Binding this target means facing a surface of mixed character. The target, a virulence factor domain-containing protein from bacteria, presents strongly basic strands beside helices that carry both acidic and greasy side chains. A binder must supply negative charge in one place, positive charge in another, and nonpolar surface between them. Every structure and every binding outcome described here was computed, and none was measured in an experiment.

Target sequence: MPQLITIYWRDIPSQVIAKHGRKSAKVRLSARFQEAIDKAAMRAGRQGSDEYLEDWRRAYEDCGPDLEEKANTRAQALETQFSDDELKRYVKAKGLTPEANPNNTLIKSIQKK

Starting antibody, VH and VL: VH: EVQLQQSGPELVKPGASVKVSCKASGYTFTRYVSYWVKQSHGKSLEWIGYIIPVFGSPSYNQKFKGKATLTVDKSSSTAFMHLNSLTSEDSAVYYCARMDPEMGLAADYWGQGTSVTVSS VL: DIVLTQSPASLAVSLGQRATISCKASQSLSDSSYPDVNWYQQKPGQPPKLLIYADDILNSAIPARFSGSGSGTDFTLNIHPVQEEDAATYYCQQSSRRSYTFGGGTKLEIK

Folding the sequences together gives this model.
Amino acid sequence: MPQLITIYWRDIPSQVIAKHGRKSAKVRLSARFQEAIDKAAMRAGRQGSDEYLEDWRRAYEDCGPDLEEKANTRAQALETQFSDDELKRYVKAKGLTPEANPNNTLIKSIQKK
Amino acid sequence: EVQLQQSGPELVKPGASVKVSCKASGYTFTRYVSYWVKQSHGKSLEWIGYIIPVFGSPSYNQKFKGKATLTVDKSSSTAFMHLNSLTSEDSAVYYCARMDPEMGLAADYWGQGTSVTVSS
Amino acid sequence: DIVLTQSPASLAVSLGQRATISCKASQSLSDSSYPDVNWYQQKPGQPPKLLIYADDILNSAIPARFSGSGSGTDFTLNIHPVQEEDAATYYCQQSSRRSYTFGGGTKLEIK
């Protein structure tokens, strides 16, 4: 089964790999993503060597058979999804997905216990 | 072309120190991790430690704490390994390598190796 | 530390046949967020050369006759068809957990 792999530091993406058996297509995102990862790691206090490396992860999903098309399409979607402003939001959130709608109601409900 | 050029062979006496250099070219030095490996004659590879150049933060195999010190100079794209208090058991070939966090911490390019010989 | 046990320690394989090299971890790597086994080839007087990373992803410019597989504790490097230039020592390495240990190596001879 062909697989699409997205490489993240915490929730900031850096590379897309589409693979099937021994074949793969690999697309590295633009340099601004790595710059955001570096800033997020510093902000999170995770710039220590072990801590930084522990936060790298892979996300796997099945994909269709055209590996180059799938990798390029996913990479372009990520480039569009993560505007410079969105990357700043991720950096402020220490590399984690920011709350798209900070739900004070949910947070207050949890805190009232 | 990605290259890691290590300093030349060292012949030293017991108790001495040695500093091995590893100059990187053909890639963005701060994007990768500098990785150091020991290979004793006819034996497998041992991880010594790594250092993340963008942060200057090293991590060591416990076996090599106190023996090895890893540093980088970002302006010259060079990694360094200092070995102190050398004994005959430190005689080995030492490699620097580039380790890519995106490739599962795989070392995809290696220096040519530096032979360190400790003899009395 | 995770110990990687390679088997066999050496093997001789006829040209064009299949070579199978095993790497067994002392504990499962599957519950790591980063279950990576890498494979290296080393010829005498040369540094190691990365063949396979992340268990089964072929490194750039490595021939498709090399393949990796496995999960949990059991990992395998296959070479098919074996060619004369494949005579070398092969090392597995885990990079999932601290110490990032190497296997003891498997020497492949062509005969």

Residues were numbered sequentially along each chain. On the target, K19, R22, K26, R28 and R58 formed the basic region, D38, D50 and E54 were acidic, and A41, M42, Y52, L53 and W56 offered nonpolar or aromatic surface. The starting antibody served as the first running best. Its VH covered most of the helices and met R28 through D100 and E102, while its VL reached K19, K26 and R58.

### VL S95T

The first mutant carried S95T in CDR-L3. The old serine had no steady contact with the target. All told, the S95T variant was predicted to bind the target no differently, and the running best stayed as it was. T95 made no steady contact either. One extra methyl group, placed away from the target, would be expected to matter little.

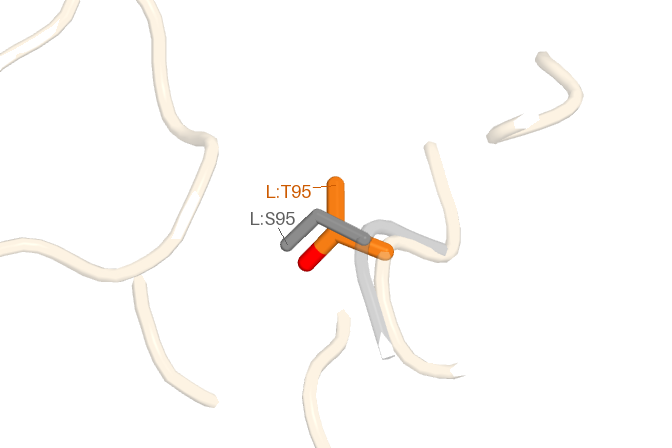
Replacement S95T in VL, with the old side chain in gray and the new one in orange; no target residue, which would be blue, lies close enough to be drawn. The close-ups each come from a single predicted structure, whose polar contacts are dashed; some don't hold up in repeat predictions, and the text doesn't count them.

### VH I52V

I52 in CDR-H2 packed against target S49 and Y52, and the replacement was I52V. Our model estimated that I52V did not change binding, so it was not carried forward. V52 kept both contacts and added a backbone hydrogen bond to S49, while P58 and S59 of VH lost theirs to the same residue. Valine is slightly smaller but equally nonpolar, which probably explains the tie.

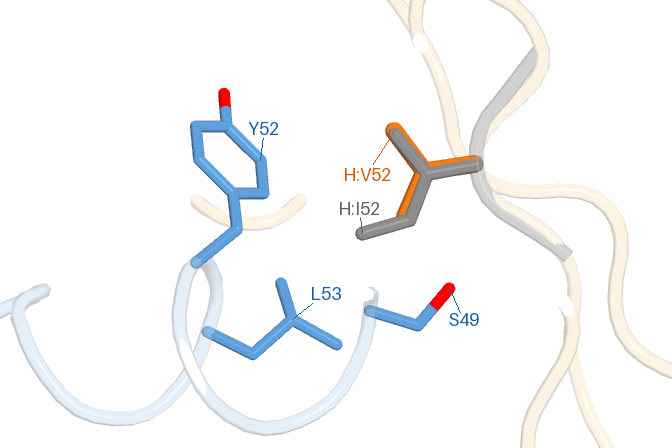
Replacement I52V in VH beside target residues S49, Y52 and L53.

### VH G104A

G104, in CDR-H3, had no steady contact with the target before G104A was introduced. The interface with the target after G104A was predicted to be plausibly more stable, and this mutant became the running best. A104 made only a slight contact with target R58. Elsewhere, VH E102 gained a hydrogen bond to Q15, and VL R98 packed against D50. Alanine is less flexible than glycine, which may have helped, but the contacts give only a partial explanation.

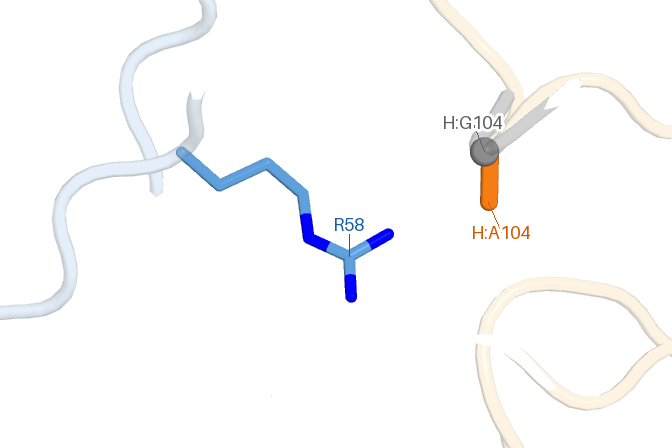
Replacement G104A in VH near target residue R58.

### VH Y50K + VL I57M

Two replacements came together. In CDR-H2, Y50 packed on target S49 and L53 and hydrogen-bonded to D50; in CDR-L2, I57 packed on K19. In the presence of Y50K + I57M, predicted binding to the target appeared enhanced, and both replacements were carried forward. K50 kept its packing and formed a salt bridge with D50, while M57 still packed on K19. Lysine's positive charge suits an acidic partner, but the pair was never separated, so neither replacement can be given the credit.

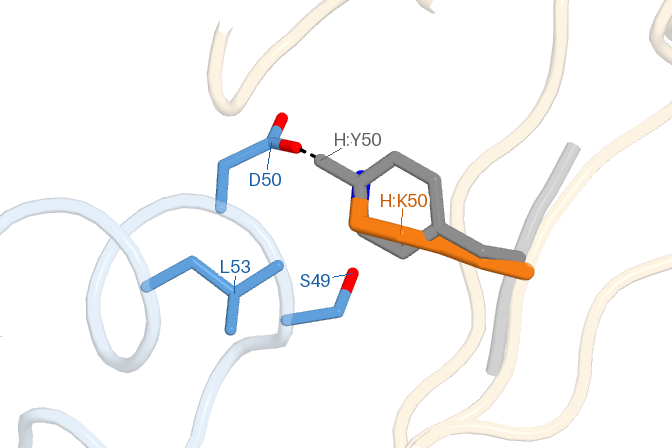
Replacement Y50K in VH, with target residues S49, D50 and L53.

### VH F55Q

F55, in CDR-H2, packed against D38, A41, M42, Q47 and Y52 of the target. Introduced into the running best, F55Q produced a predicted loss in binding to the target and was set aside. Q55 held no steady contact. VH Y32 also lost its hydrogen bond to R28, although VL R98 gained a salt bridge with E51. A polar amide is probably a poor substitute for an aromatic ring on this largely nonpolar patch.

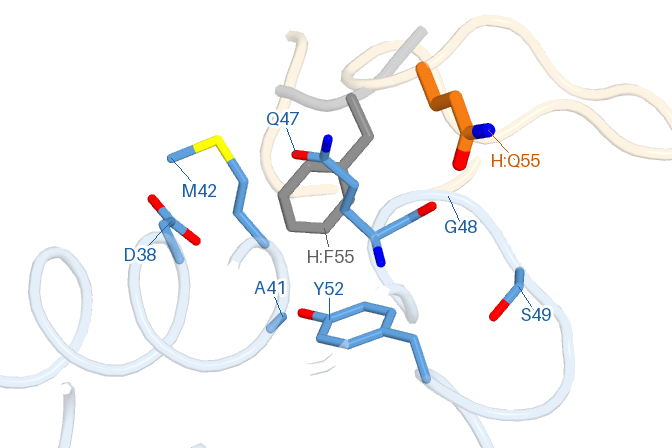
Replacement F55Q in VH, with target residues D38, A41, M42, Q47, G48, S49 and Y52.

### VH L105Y

L105 in CDR-H3 packed on target L53, and the replacement was L105Y. In silico, the L105Y variant's affinity declined relative to the running best, which was therefore kept. Y105 still packed on L53 and even added a hydrogen bond to that residue's backbone, while VH E102 regained one to Q15. The listed contacts do not explain the loss; the larger side chain may simply have fitted less well.

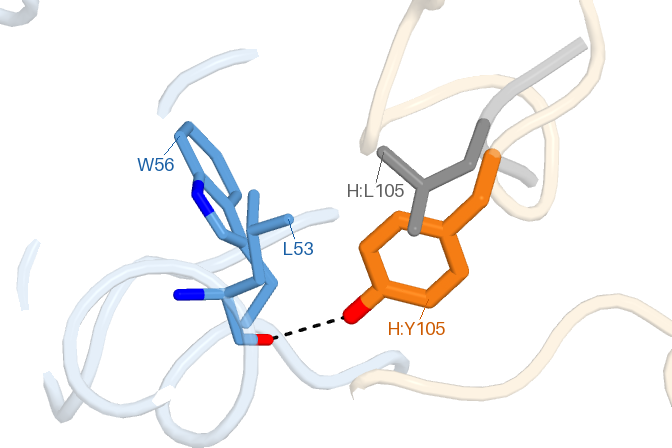
Replacement L105Y in VH, with target residues L53 and W56.

### VL V37R

V37, in CDR-L1, had no steady contact with the target before V37R was made. All told, the V37R variant was predicted to bind the target more strongly, and it became the running best. R37 itself touched nothing steadily. Around it, VL P35 came to pack on R58 and VH E102 gained a backbone hydrogen bond to R58, while VL D36 lost its salt bridge with that same arginine. These shifts point both ways, and the contacts do not explain the gain.

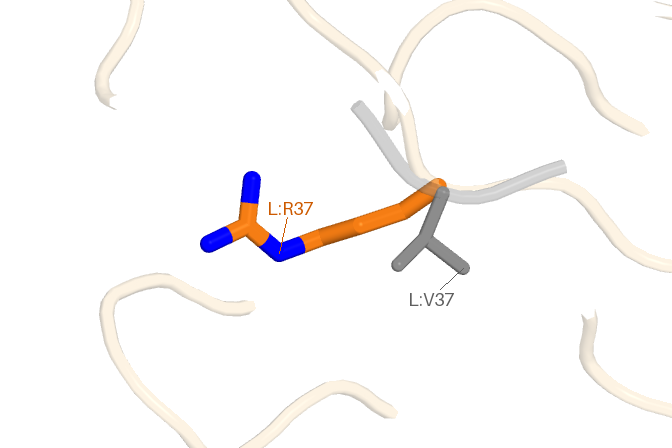
Replacement V37R in VL, with no target residue close enough to be drawn.

### VH L105F

Position 105 was revisited with L105F, again starting from a leucine packed on target L53. Our model estimated that L105F diminished binding, and the leucine stayed. F105 kept the contact with L53, but VH E102 lost its backbone hydrogen bond to R58 and VL P35 lost its packing there. Like tyrosine, phenylalanine is bulkier than leucine, so size is a plausible common cause.

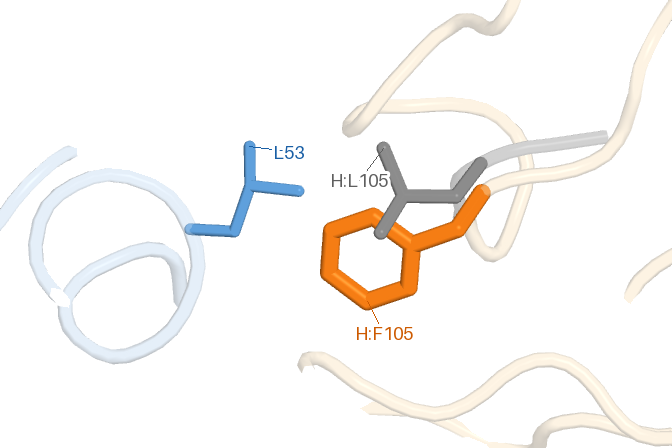
Replacement L105F in VH against target residue L53.

### VL Y53S

Y53, a framework residue, hydrogen-bonded to target K26. The replacement was Y53S. The interface with the target after Y53S was predicted to be plausibly as stable as before, and the running best did not change. S53 made no steady contact. VH Y32 also lost its hydrogen bond to R28, while VH E102 gained one to Q15 and VL Y34 packed on R58. The bond to K26 seems to have contributed little, or its loss was offset elsewhere.

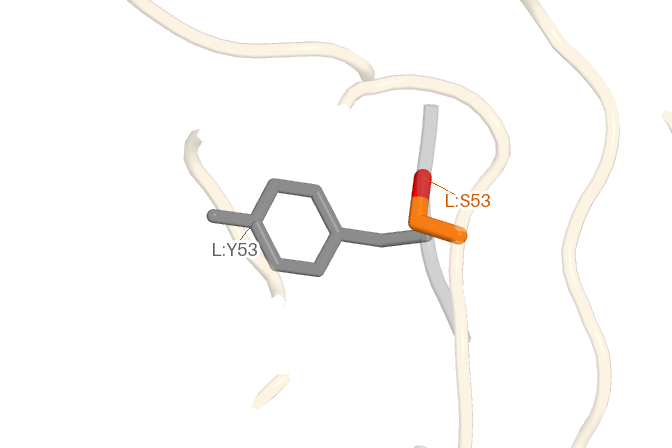
Replacement Y53S in VL, with the old binder laid onto the new pose and no target residue close enough to be drawn.

### VH Y32I

Y32, in CDR-H1, hydrogen-bonded to target R28 before Y32I replaced it. In the presence of Y32I, predicted binding to the target appeared greatly diminished, and the mutant was dropped. I32 had no steady contact, since its side chain cannot form hydrogen bonds. That may be part of the reason, but the Y53S mutant lost the same bond without penalty, so the bond alone cannot account for so large a drop.

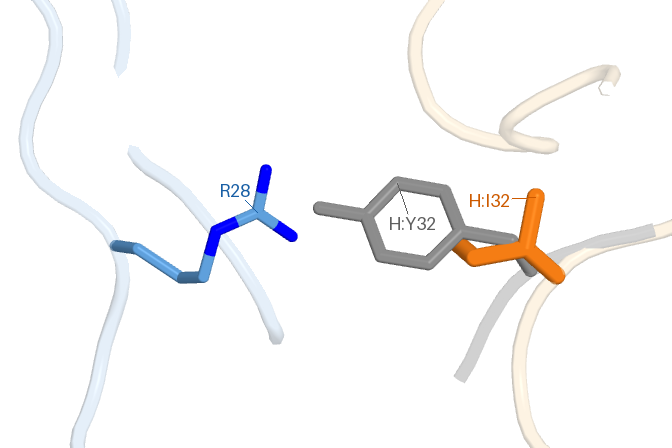
Replacement Y32I in VH near target residue R28.

### VH P58I

P58, in CDR-H2, made only a slight contact with target S49. Introduced into the running best, P58I produced no net change in predicted binding to the target, and proline was retained. I58 formed a backbone hydrogen bond to S49, and VH P101 and E102 gained packing on L53 and W56. Proline's backbone lacks the hydrogen that isoleucine's carries, but the added contacts brought no predicted benefit.

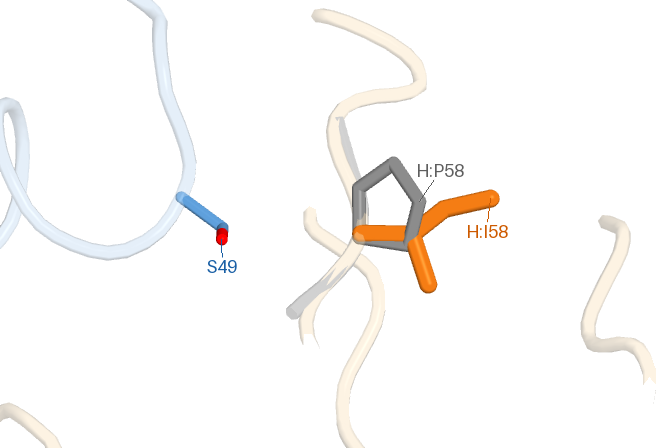
Replacement P58I in VH beside target residue S49.

### VH M103D

M103, in CDR-H3, touched target R58 only lightly. The replacement was M103D. In silico, the M103D variant's affinity was on par with the running best, which stood. D103 formed salt bridges with K26 and R58, as its negative charge would suggest. Meanwhile VH S57 lost its packing on S49 and VL S67 its packing on R22, so the new attraction may have been paid for elsewhere.

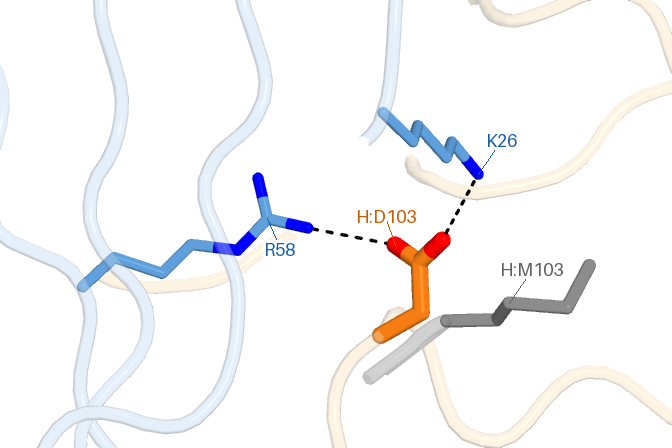
Replacement M103D in VH, with target residues K26 and R58.

### VH R31L

R31, in CDR-H1, packed on target R28 and Q34 even though its charge matched that of R28. The replacement was R31L. All told, the R31L variant was predicted to bind the target far more weakly, and R31 remained. L31 kept only Q34, and VH Y32 lost its hydrogen bond to R28. Removing a like charge brought no relief; leucine's shorter side chain probably could not replace the arginine's packing.

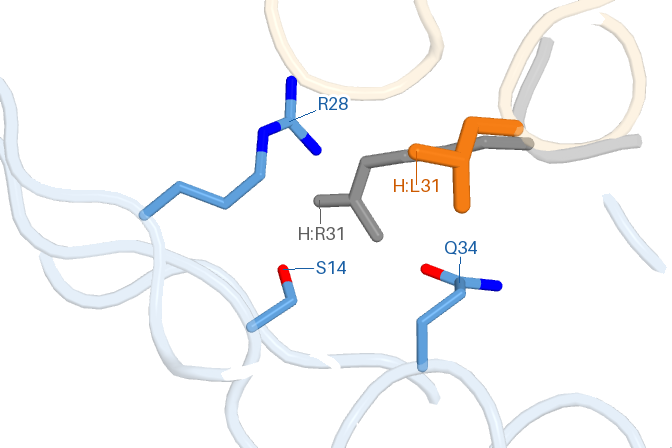
Replacement R31L in VH, with target residues S14, R28 and Q34.

### VH E102L + VL R97K

E102 in CDR-H3 packed on I7 and Q15, hydrogen-bonded to S14 and, through its backbone, to R58, and formed a salt bridge with R28. R97 in CDR-L3 packed on L53 and E54 and hydrogen-bonded to the backbone of E54 and W56. Our model estimated that E102L + R97K diminished binding, and neither was kept. L102 packed on I7, Q15 and W56 but had no charge to offer R28, and K97 had no steady contact. VH D100 lost its salt bridge with R28 too. The two effects cannot be separated.

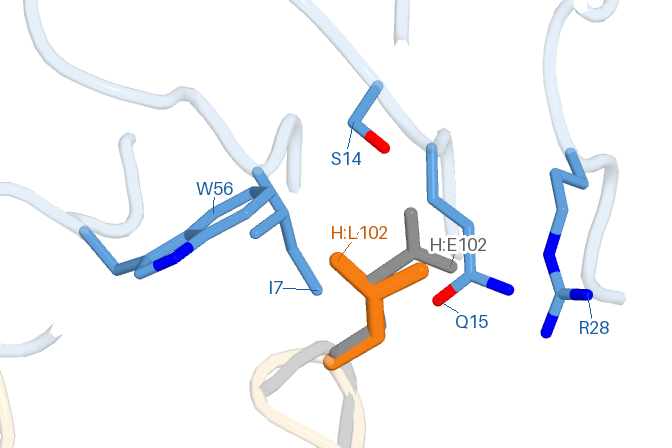
Replacement E102L in VH, with target residues I7, S14, Q15, R28 and W56.

### VH S59Y

S59, in CDR-H2, hydrogen-bonded to target S49 and D50 before S59Y was introduced. The interface with the target after S59Y was predicted to be plausibly far less stable, so the serine stayed. Y59 packed on D50 without either hydrogen bond. VH K50 and F55 lost packing on S49 and D38, and S57 lost a hydrogen bond to the backbone of S49. Tyrosine's much greater size probably disturbed these neighbors.

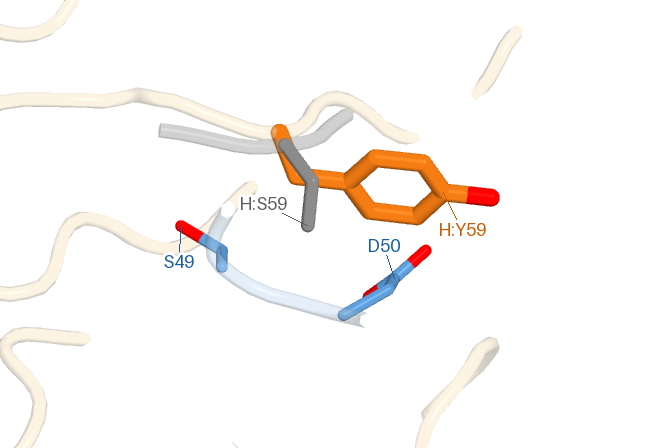
Replacement S59Y in VH, with target residues S49 and D50.

### VH I52H

Position 52 returned with I52H, the isoleucine now packing on target S49, Y52 and L53. In the presence of I52H, predicted binding to the target appeared diminished, and I52 was kept. H52 held S49 and Y52, with a backbone hydrogen bond to S49, but lost L53. VH F55 gave up packing on D38 and Q47. Histidine is more polar than isoleucine or the tolerated valine, which may suit this spot less well.

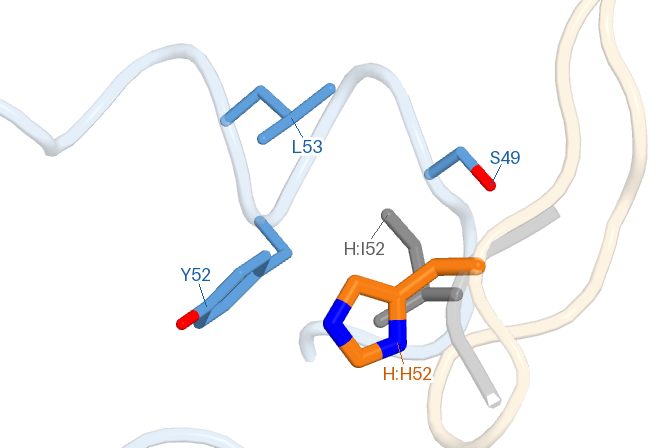
Replacement I52H in VH, with target residues S49, Y52 and L53.

### The final design

The overall best was the V37R mutant, which carried G104A and Y50K in VH and I57M and V37R in VL. It was predicted to bind far more strongly than the starting antibody.

Final antibody, VH and VL: VH: EVQLQQSGPELVKPGASVKVSCKASGYTFTRYVSYWVKQSHGKSLEWIGKIIPVFGSPSYNQKFKGKATLTVDKSSSTAFMHLNSLTSEDSAVYYCARMDPEMALAADYWGQGTSVTVSS VL: DIVLTQSPASLAVSLGQRATISCKASQSLSDSSYPDRNWYQQKPGQPPKLLIYADDMLNSAIPARFSGSGSGTDFTLNIHPVQEEDAATYYCQQSSRRSYTFGGGTKLEIK

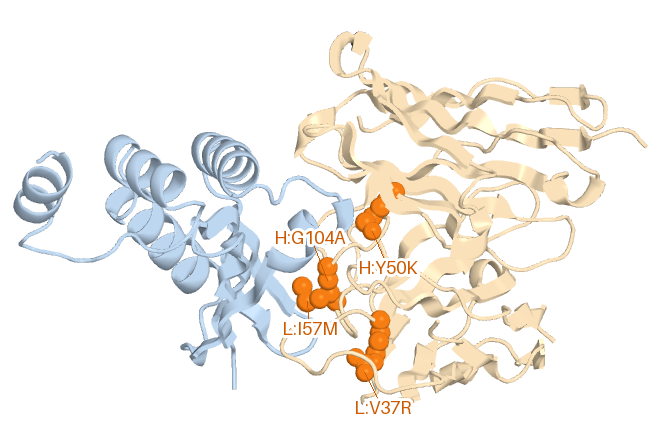
The whole final complex, with the target in pale blue, the binder in pale orange, and the side chains that differ from the start shown as orange spheres.

### What this target wants from a binder

The predictions favor a VH-centered interface. Over the nonpolar helix patch, they favor an aromatic ring at VH 55, judged against glutamine alone, and an aliphatic side chain at VH 52, where valine matched isoleucine and histidine did not. At VH 105 they favor leucine over the bulkier tyrosine and phenylalanine, and at VH 59 a small polar serine over tyrosine.

Near R28, Y32 and R31 of VH look hardest to replace, though each was tested only once, against an aliphatic residue. An acid at VH 102 and an arginine at VL 97 make fitting contacts, but they were changed together, so their separate worth is unknown. The same doubt covers lysine at VH 50, a sensible partner for D50, and methionine at VL 57. Alanine at VH 104 and arginine at VL 37 were each favored alone, for reasons the contacts leave largely open.

VL 95, VL 53, VH 58 and VH 103 tolerated the changes tried. The M103D result also cautions that a new salt bridge need not improve predicted binding. What the predictions advise against is polar side chains on the nonpolar patch, extra bulk at VH 59 and 105, and the loss of R31 or Y32.